Student: The target is a RES domain-containing protein from Bacteroidota, possibly just one domain of it: MTGYRICNSNYEDDISGYGAKRYGGRWNSPGLPMLYLGQHVSLCALELLVHLRQNDKSTPFSLLYIHIPDKVPTLSLHVTKLKKNWDQDIAYCQYMGDEFIKEKNALLLQVPSVLVPEEFNFLLNPLHPDMKKVKIIKKTRFQFDKRLFSFS

The starting design is a 90-residue minibinder: SSFREAALKILSKYLGGTISREILKEIVEEIVKQIEKKNRKLSDEELAEIFRKVLSNYLIELFGSDYMDDSFYDLNDKIVDELLEEARKQ

A model of the two together, with the target as the first chain:
Amino acid sequence: MTGYRICNSNYEDDISGYGAKRYGGRWNSPGLPMLYLGQHVSLCALELLVHLRQNDKSTPFSLLYIHIPDKVPTLSLHVTKLKKNWDQDIAYCQYMGDEFIKEKNALLLQVPSVLVPEEFNFLLNPLHPDMKKVKIIKKTRFQFDKRLFSFS
Amino acid sequence: SSFREAALKILSKYLGGTISREILKEIVEEIVKQIEKKNRKLSDEELAEIFRKVLSNYLIELFGSDYMDDSFYDLNDKIVDELLEEARKQ
């Protein structure tokens, strides 16, 4: 299967999850690595756009096509398995993701996107033995449409 | 006072295009609160930990996004470094 990631082109070779380790993310506490992918290219674009800065409009972005072997151990957190209002509880989400990283029972955790809950983000455990099977299979230049930064 | 003004200028330089000035002021006030709570002179590493923790808490909640681009984490490192440099002047 293919997951997607949009990143600054300076980091287009880095799938280590170390950025998320430094500051944490919704599904990982600081100190634990996590590689965040989107199910769709459009989801990745939306996830990036919500924190895009004014001076980033001309930033060279890369779209990464990341191959995940079909037979890797996989878990899914459907909204029915999450507490009510999970999307408003960062500590809860971080606990769930931290346990996924520490247990190493699966390479892939599928979680609902807070931005588009009908779609999933794909979380990869960089500490899992199968992480070495994950490959960047394609890189393309990605540019946001300029109209996303001007609403006249 | 001097640190507050400098910290707000630093945050505005890096985040002002994305985050409202009112929220940037909240971040600065939380940083100052955490420093004052220690009630002693802090090392650079202790200050950096406060800066990283406060930034992490606010940015994750504010954006609602599940993940951030790696260059954004490097930006936060630059913010922490500038805050440390400013704190050393005080």

What is the site like?

Tutor: It spans helices, strands and loops of the target, mixing aromatic, charged and aliphatic side chains. Nothing here is measured in a lab: the structures and the effect of each replacement are computed predictions. The starting design cannot be placed on the target with confidence.

Student: What happens with Y73I and D74E, in the binder's fourth helix?

Tutor: Predicted binding is improved, and this mutant becomes the working design. A defined pose appears, with Ile73 against target Gly19 and Tyr23, and Glu74 hydrogen-bonded to target Tyr11. A compact hydrophobe and a longer acid may both fit better, but their effects cannot be separated.

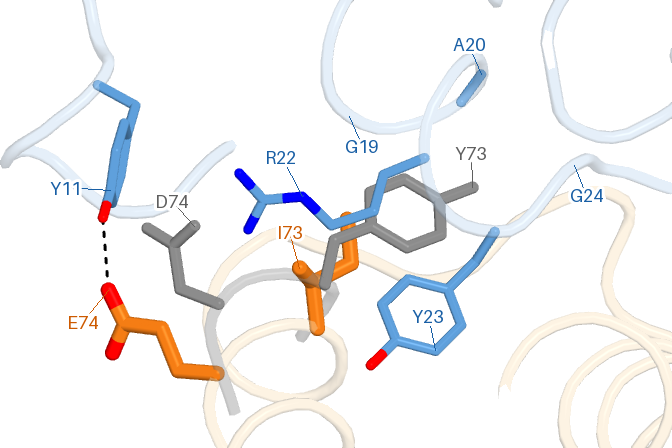
Y73I and D74E near target Tyr11, Gly19 and Tyr23, with old side chains gray, new ones orange and target residues blue. Here and below, any dashes link polar atoms that lie close in one sampled model; the text goes by what most predictions agree on, which may be fewer bonds.

Student: And S56Q in the third helix, D69E in the following loop, and I73L?

Tutor: The calculation strongly disfavors them, so the working design stays. No reliable pose remains. Before, Ser56 hydrogen-bonds to the backbone of target Tyr23, Asp69 rests on target Leu48 and His51, and Ile73 on target Gly19 and Tyr23. Longer or differently branched side chains may fit these places poorly.

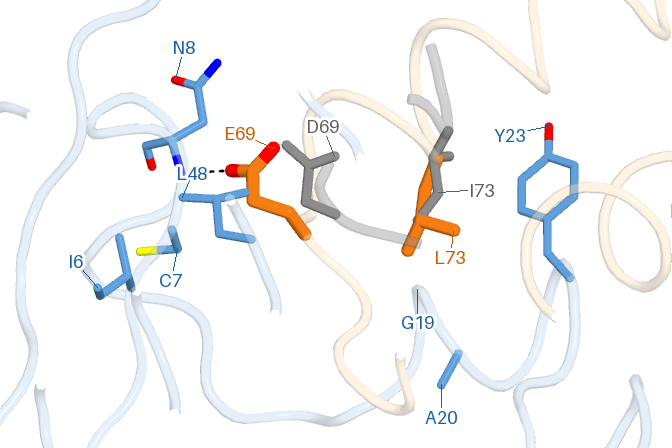
D69E and I73L near target Gly19, Tyr23 and Leu48.

Student: What about G64K, in that loop?

Tutor: Predicted binding is essentially unchanged, and Gly64 stays. Lysine, like glycine, only grazes target Arg26, Val114 and Leu115. Nearby, binder Ser65 trades its hydrogen bonds to target Glu47 for a backbone bond to Arg26.

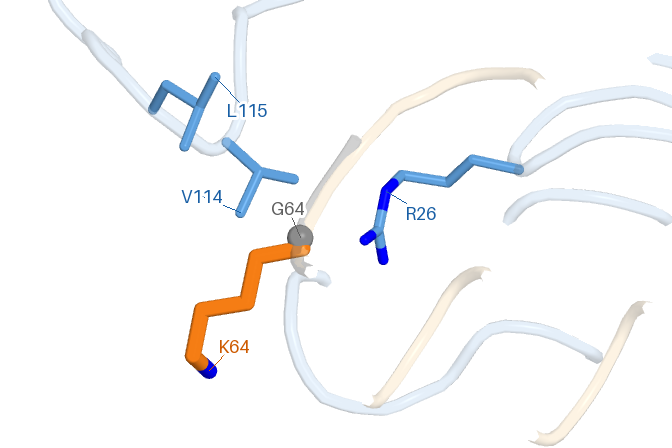
G64K beside target Arg26, Val114 and Leu115.

Student: Suppose we combine Y67S in the loop with E74A and L75T in the fourth helix.

Tutor: That is a large predicted loss, and it is dropped. The pose becomes uncertain. In the working design, Tyr67 lies on target Tyr36, Glu74 bonds to target Tyr11, and Leu75 leans on target Arg53. Shrinking all three probably removes too much contact.

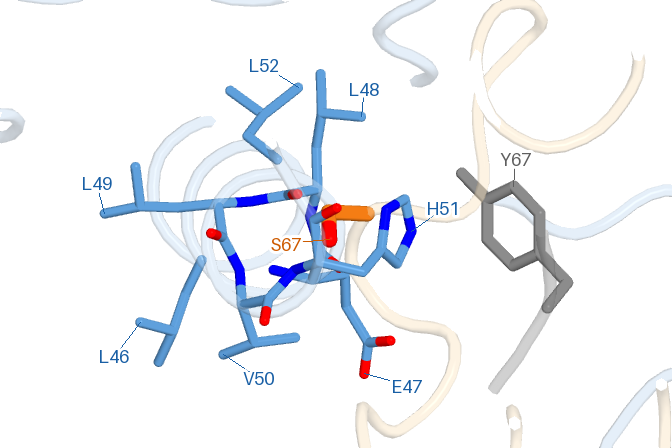
Y67S laid onto the earlier design's pose, near target Glu47 and His51.

Student: How about R52Q in the third helix, S65Y in the loop and D70I in the fourth helix?

Tutor: Predicted binding is much weaker, so none is kept. Beforehand, Arg52 touches target Tyr23, Ser65 bonds to target Glu47, and Asp70 touches target Tyr11. The mutant has no dependable pose to show which replacement is responsible.

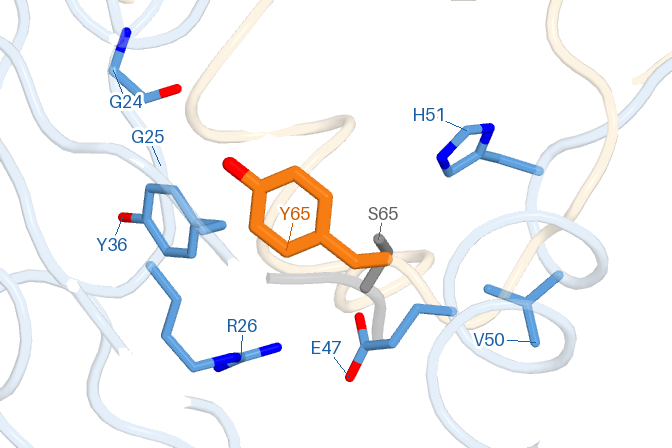
S65Y laid onto the earlier design's pose, near target Arg26, Glu47 and His51.

Student: And S65I alone?

Tutor: It is predicted to boost binding greatly, giving a new working design. Serine's hydrogen bonds to target Glu47 give way to isoleucine nestling against target Glu47 and His51, with a backbone bond to target Arg26. Binder Tyr67 and Asp69 gain backbone bonds to Glu47 and His51, respectively. Filling this space with nonpolar surface seems to seat the whole loop better.

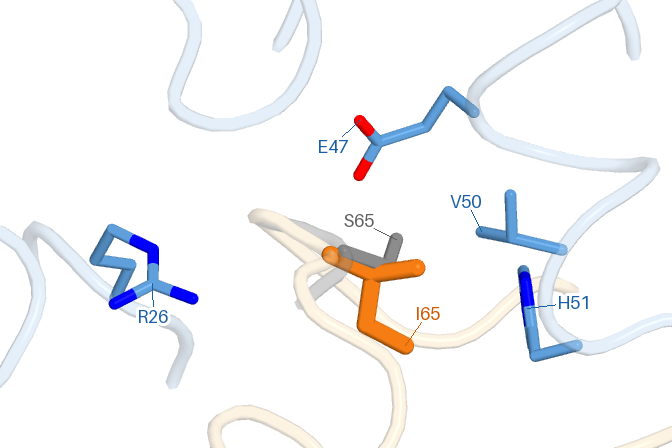
S65I among target Arg26, Glu47, Val50 and His51.

Student: What does I60Y do in the third helix?

Tutor: Predicted binding is reduced, and Ile60 stays. Isoleucine sits against target Gly25, Arg26 and Ile90. Tyrosine keeps the backbone bond to Arg26 and adds a hydrogen bond to target Gly24, but loses the packing on Arg26 and Ile90. That packing is apparently worth more.

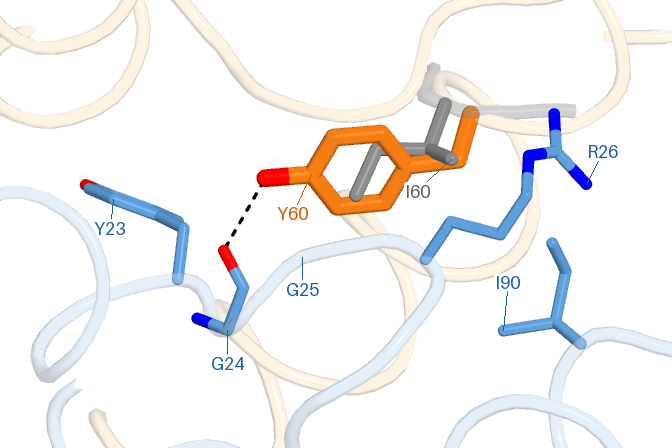
I60Y near target Gly24, Gly25, Arg26 and Ile90.

Student: What if two fourth-helix acids become amides, D70N and D77Q?

Tutor: Predicted binding drops sharply, and both are discarded. Asp70 bonds to the backbone of target Asn8, while Asp77 forms a salt bridge with target Arg22 and bonds to target Tyr23. The mutant cannot be placed reliably. An amide cannot make that salt bridge, though either replacement could be responsible.

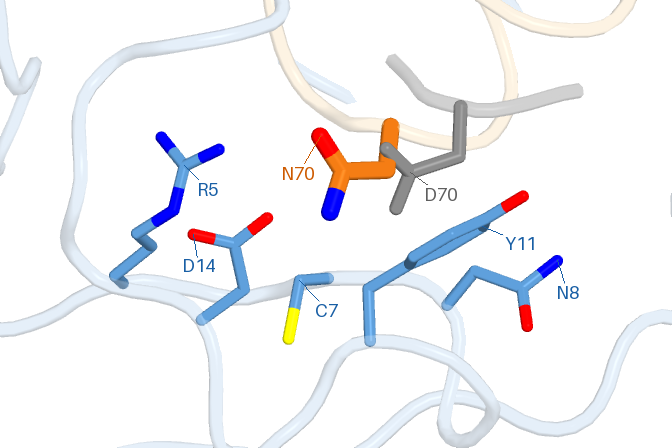
D70N near target Asn8 and Tyr11.

Student: And E61Q, in the third helix?

Tutor: The calculation favors it, so it joins the working design. Glutamate only brushes target Arg26, Gln88 and Ile90. Glutamine settles against Gln88 and Ile90 and bonds to the backbone of target Asp87. Shedding a negative charge near that acid plausibly allows a closer approach.

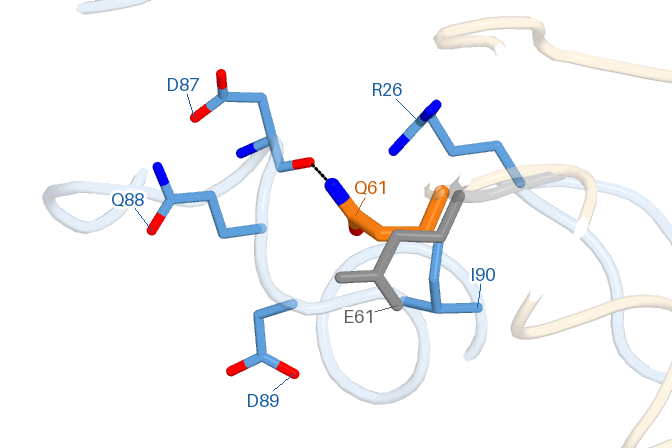
E61Q near target Asp87, Gln88 and Ile90.

Student: What about M68L and D69S in the loop, with S71N in the fourth helix?

Tutor: They bring a predicted gain and are carried forward. Leu68 touches target Tyr23 as methionine does. Ser69 keeps the backbone bond to target His51, but loses aspartate's side-chain bond to it and the contact with target Leu48. Where Ser71 bonds only to target Asp56, Asn71 also reaches target Asn8 and Thr59. That wider network is a plausible cause, though it is not isolated.

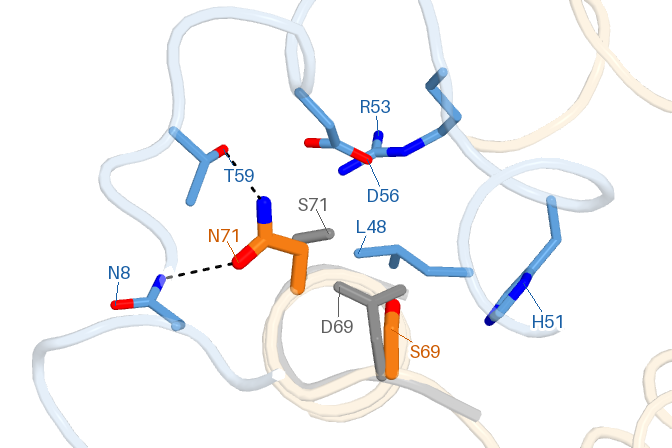
S71N and D69S near target Asn8, His51, Asp56 and Thr59.

Student: How does L75K fare, in the fourth helix?

Tutor: It is predicted to diminish binding, so Leu75 stays. Leucine rests on target Arg53, whereas lysine brings a positive charge close to it, probably exchanging useful packing for repulsion.

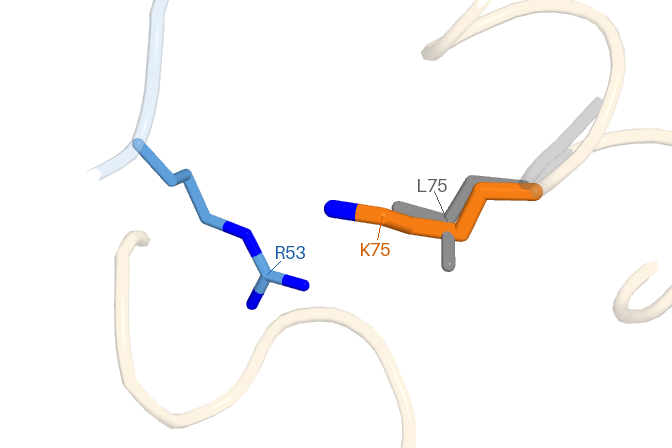
L75K beside target Arg53.

Student: And S56G in the third helix, with F72M and D77E in the fourth?

Tutor: Predicted binding is stronger, making this the working design. Gly56 gives up serine's bond to target Tyr23. Met72 covers target His51 and Arg53 as phenylalanine does. Glu77 keeps the salt bridge to target Arg22 and the bonds to Tyr23, and now lies against both. Binder Asn57 also reaches target Ile90, while Gln61 loses its bond to target Asp87. The longer acid may help, but the credit belongs to the set.

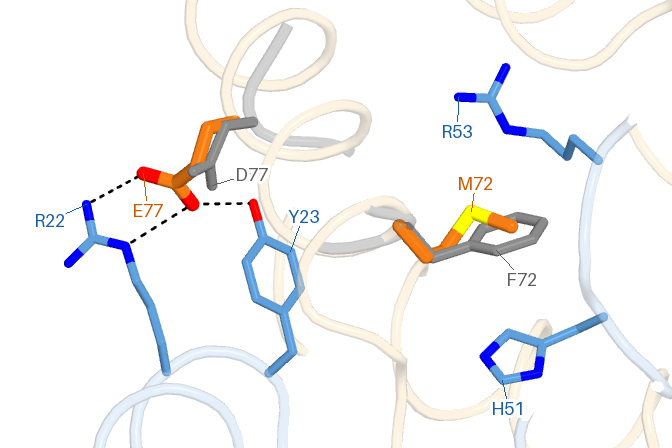
D77E and F72M near target Arg22, Tyr23, His51 and Arg53.

Student: What comes of R52F and G56S in the third helix, plus I65Y in the loop?

Tutor: They are heavily disfavored by the calculation and are left out. The pose is no longer trustworthy. Previously, Arg52 lies on target Arg22 and Tyr23, Gly56 skims Tyr23, and Ile65 fits against target Glu47 and His51. Both Tyr65 mutants lose their pose, so the ring may be too bulky, but both also replace Arg52.

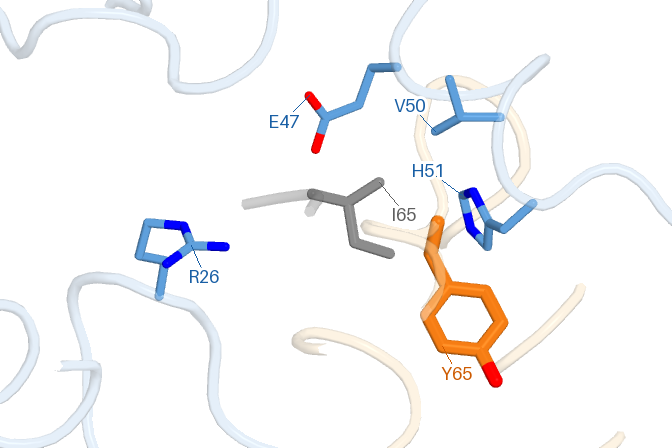
I65Y laid onto the earlier design's pose, near target Arg26, Glu47 and His51.

Student: And F63L in the third helix, with N71Y in the fourth?

Tutor: Predicted binding is weaker, and neither is adopted. Leu63 keeps phenylalanine's contact with target His51. Tyr71 still touches target Asp56 but loses all of asparagine's hydrogen bonds, and binder Met72 and Leu75 come away from target Arg53. This polar corner probably suits a small amide better than a ring.

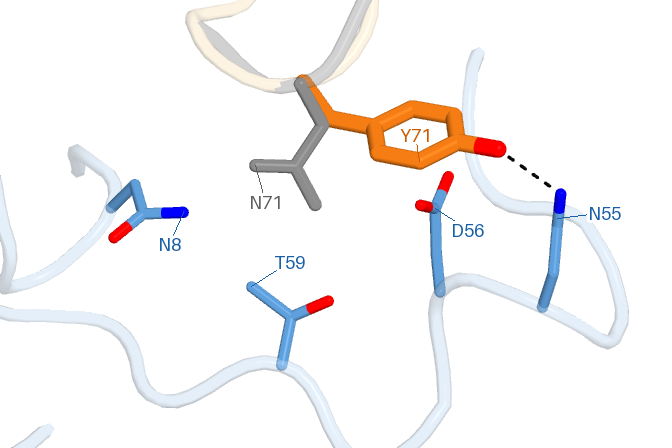
N71Y near target Asn8, Asp56 and Thr59.

Student: What does R52F do by itself?

Tutor: It causes a large predicted loss, so Arg52 stays. Phenylalanine keeps the contact with target Tyr23 and removes a like charge beside target Arg22, which sounds helpful. But it no longer touches Arg22, binder Leu68 leaves Tyr23, and binder Asn76 and Glu77 lose their backbone bonds to that tyrosine. Arginine seems to hold this cluster together. This replacement could also explain much of the earlier loss with G56S and I65Y.

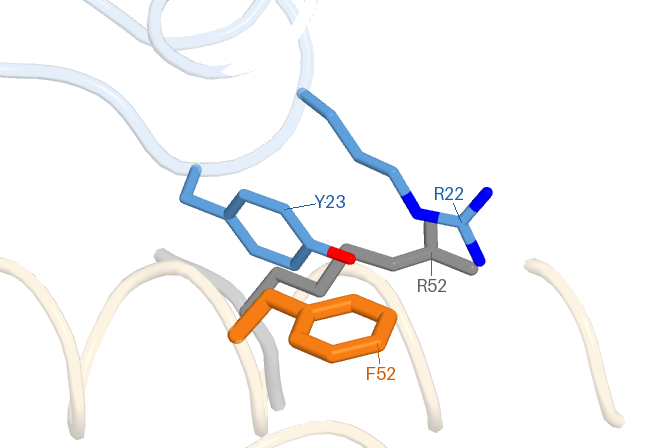
R52F beside target Arg22 and Tyr23.

Student: How about G64F in the loop and M72V in the fourth helix?

Tutor: Predicted binding is greatly reduced, leaving the working design as it is. Phe64 gains contact with target Val114, but the shorter Val72 keeps only target His51, losing target Arg53. Binder Asn57, Ile60 and Ile65 also lose contacts. Since lysine is tolerated at 64, glycine is not essential, so the rigid ring or valine's short reach may be the cause.

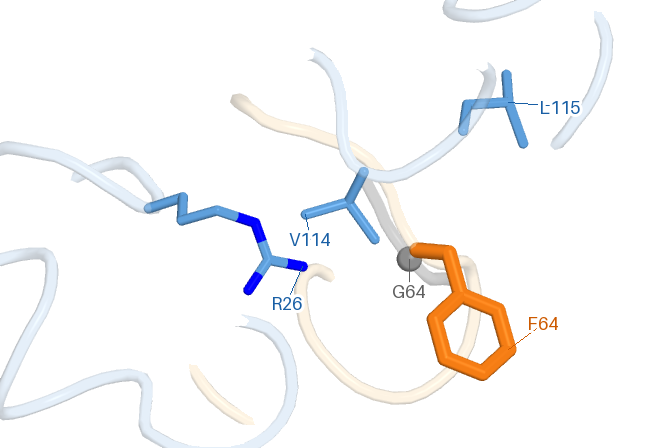
G64F near target Arg26, Val114 and Leu115.

Student: And Q61H in the third helix, with D70N and L75F in the fourth?

Tutor: The calculation disfavors these by a wide margin, and they are not kept. His61 still touches target Ile90, and Phe75 target Arg53. Asn70 stays on target Tyr11 but loses aspartate's hold on target Asn8, while binder Ile60 loses its backbone bond to target Arg26. Every mutant replacing Asp70 fares badly, which suggests it matters, although it is never changed alone.

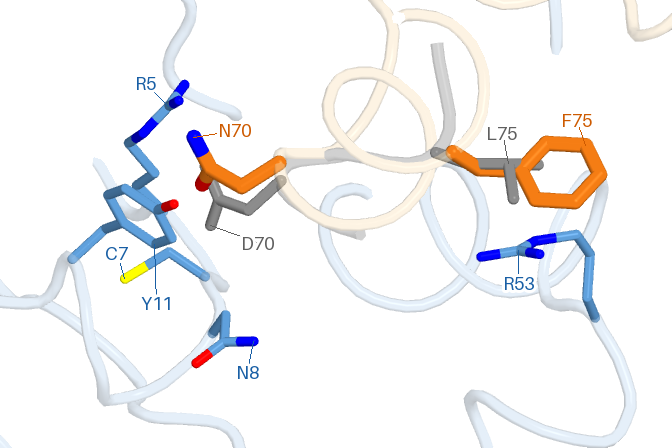
D70N and L75F near target Asn8, Tyr11 and Arg53.

Student: Which design is best overall?

Tutor: The one carrying S56G, E61Q, S65I, M68L, D69S, S71N, F72M, Y73I, D74E and D77E. Its interface is confidently modelled, and predicted binding is far stronger than at the start: SSFREAALKILSKYLGGTISREILKEIVEEIVKQIEKKNRKLSDEELAEIFRKVLGNYLIQLFGIDYLSDNMIELNEKIVDELLEEARKQ

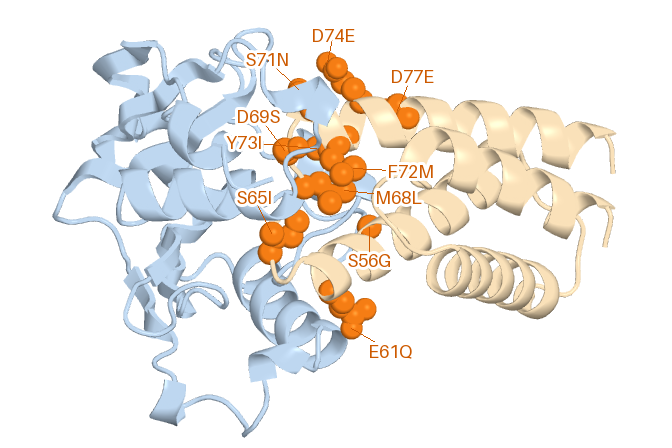
The final complex, with the target pale blue, the binder pale orange and side chains that differ from the start as orange spheres.

Student: So what does this target want from a binder?

Tutor: The predictions favor branched hydrophobes at binder position 65, against target Glu47 and His51, and at 60, against target Arg26 and Ile90. Between them in space or close by, binder Asp66 forms a salt bridge with Arg26, though it is never varied. The calculation also prefers neutral glutamine to glutamate at 61, and keeps arginine at 52 beside target Arg22 and Tyr23.

With less certainty, since these are tested in groups, it favors Ile73 on target Tyr23, an acid at 77 for target Arg22, and Asp70, Asn71 and Glu74 for the polar patch of target Asn8, Tyr11, Asp56 and Thr59. Nonpolar Met72 and Leu75 suit target Arg53.

The predictions argue against lysine at 75, phenylalanine at 52 and tyrosine at 60, and more tentatively against rings at 65 and 71 or neutralizing the acids at 70 and 77.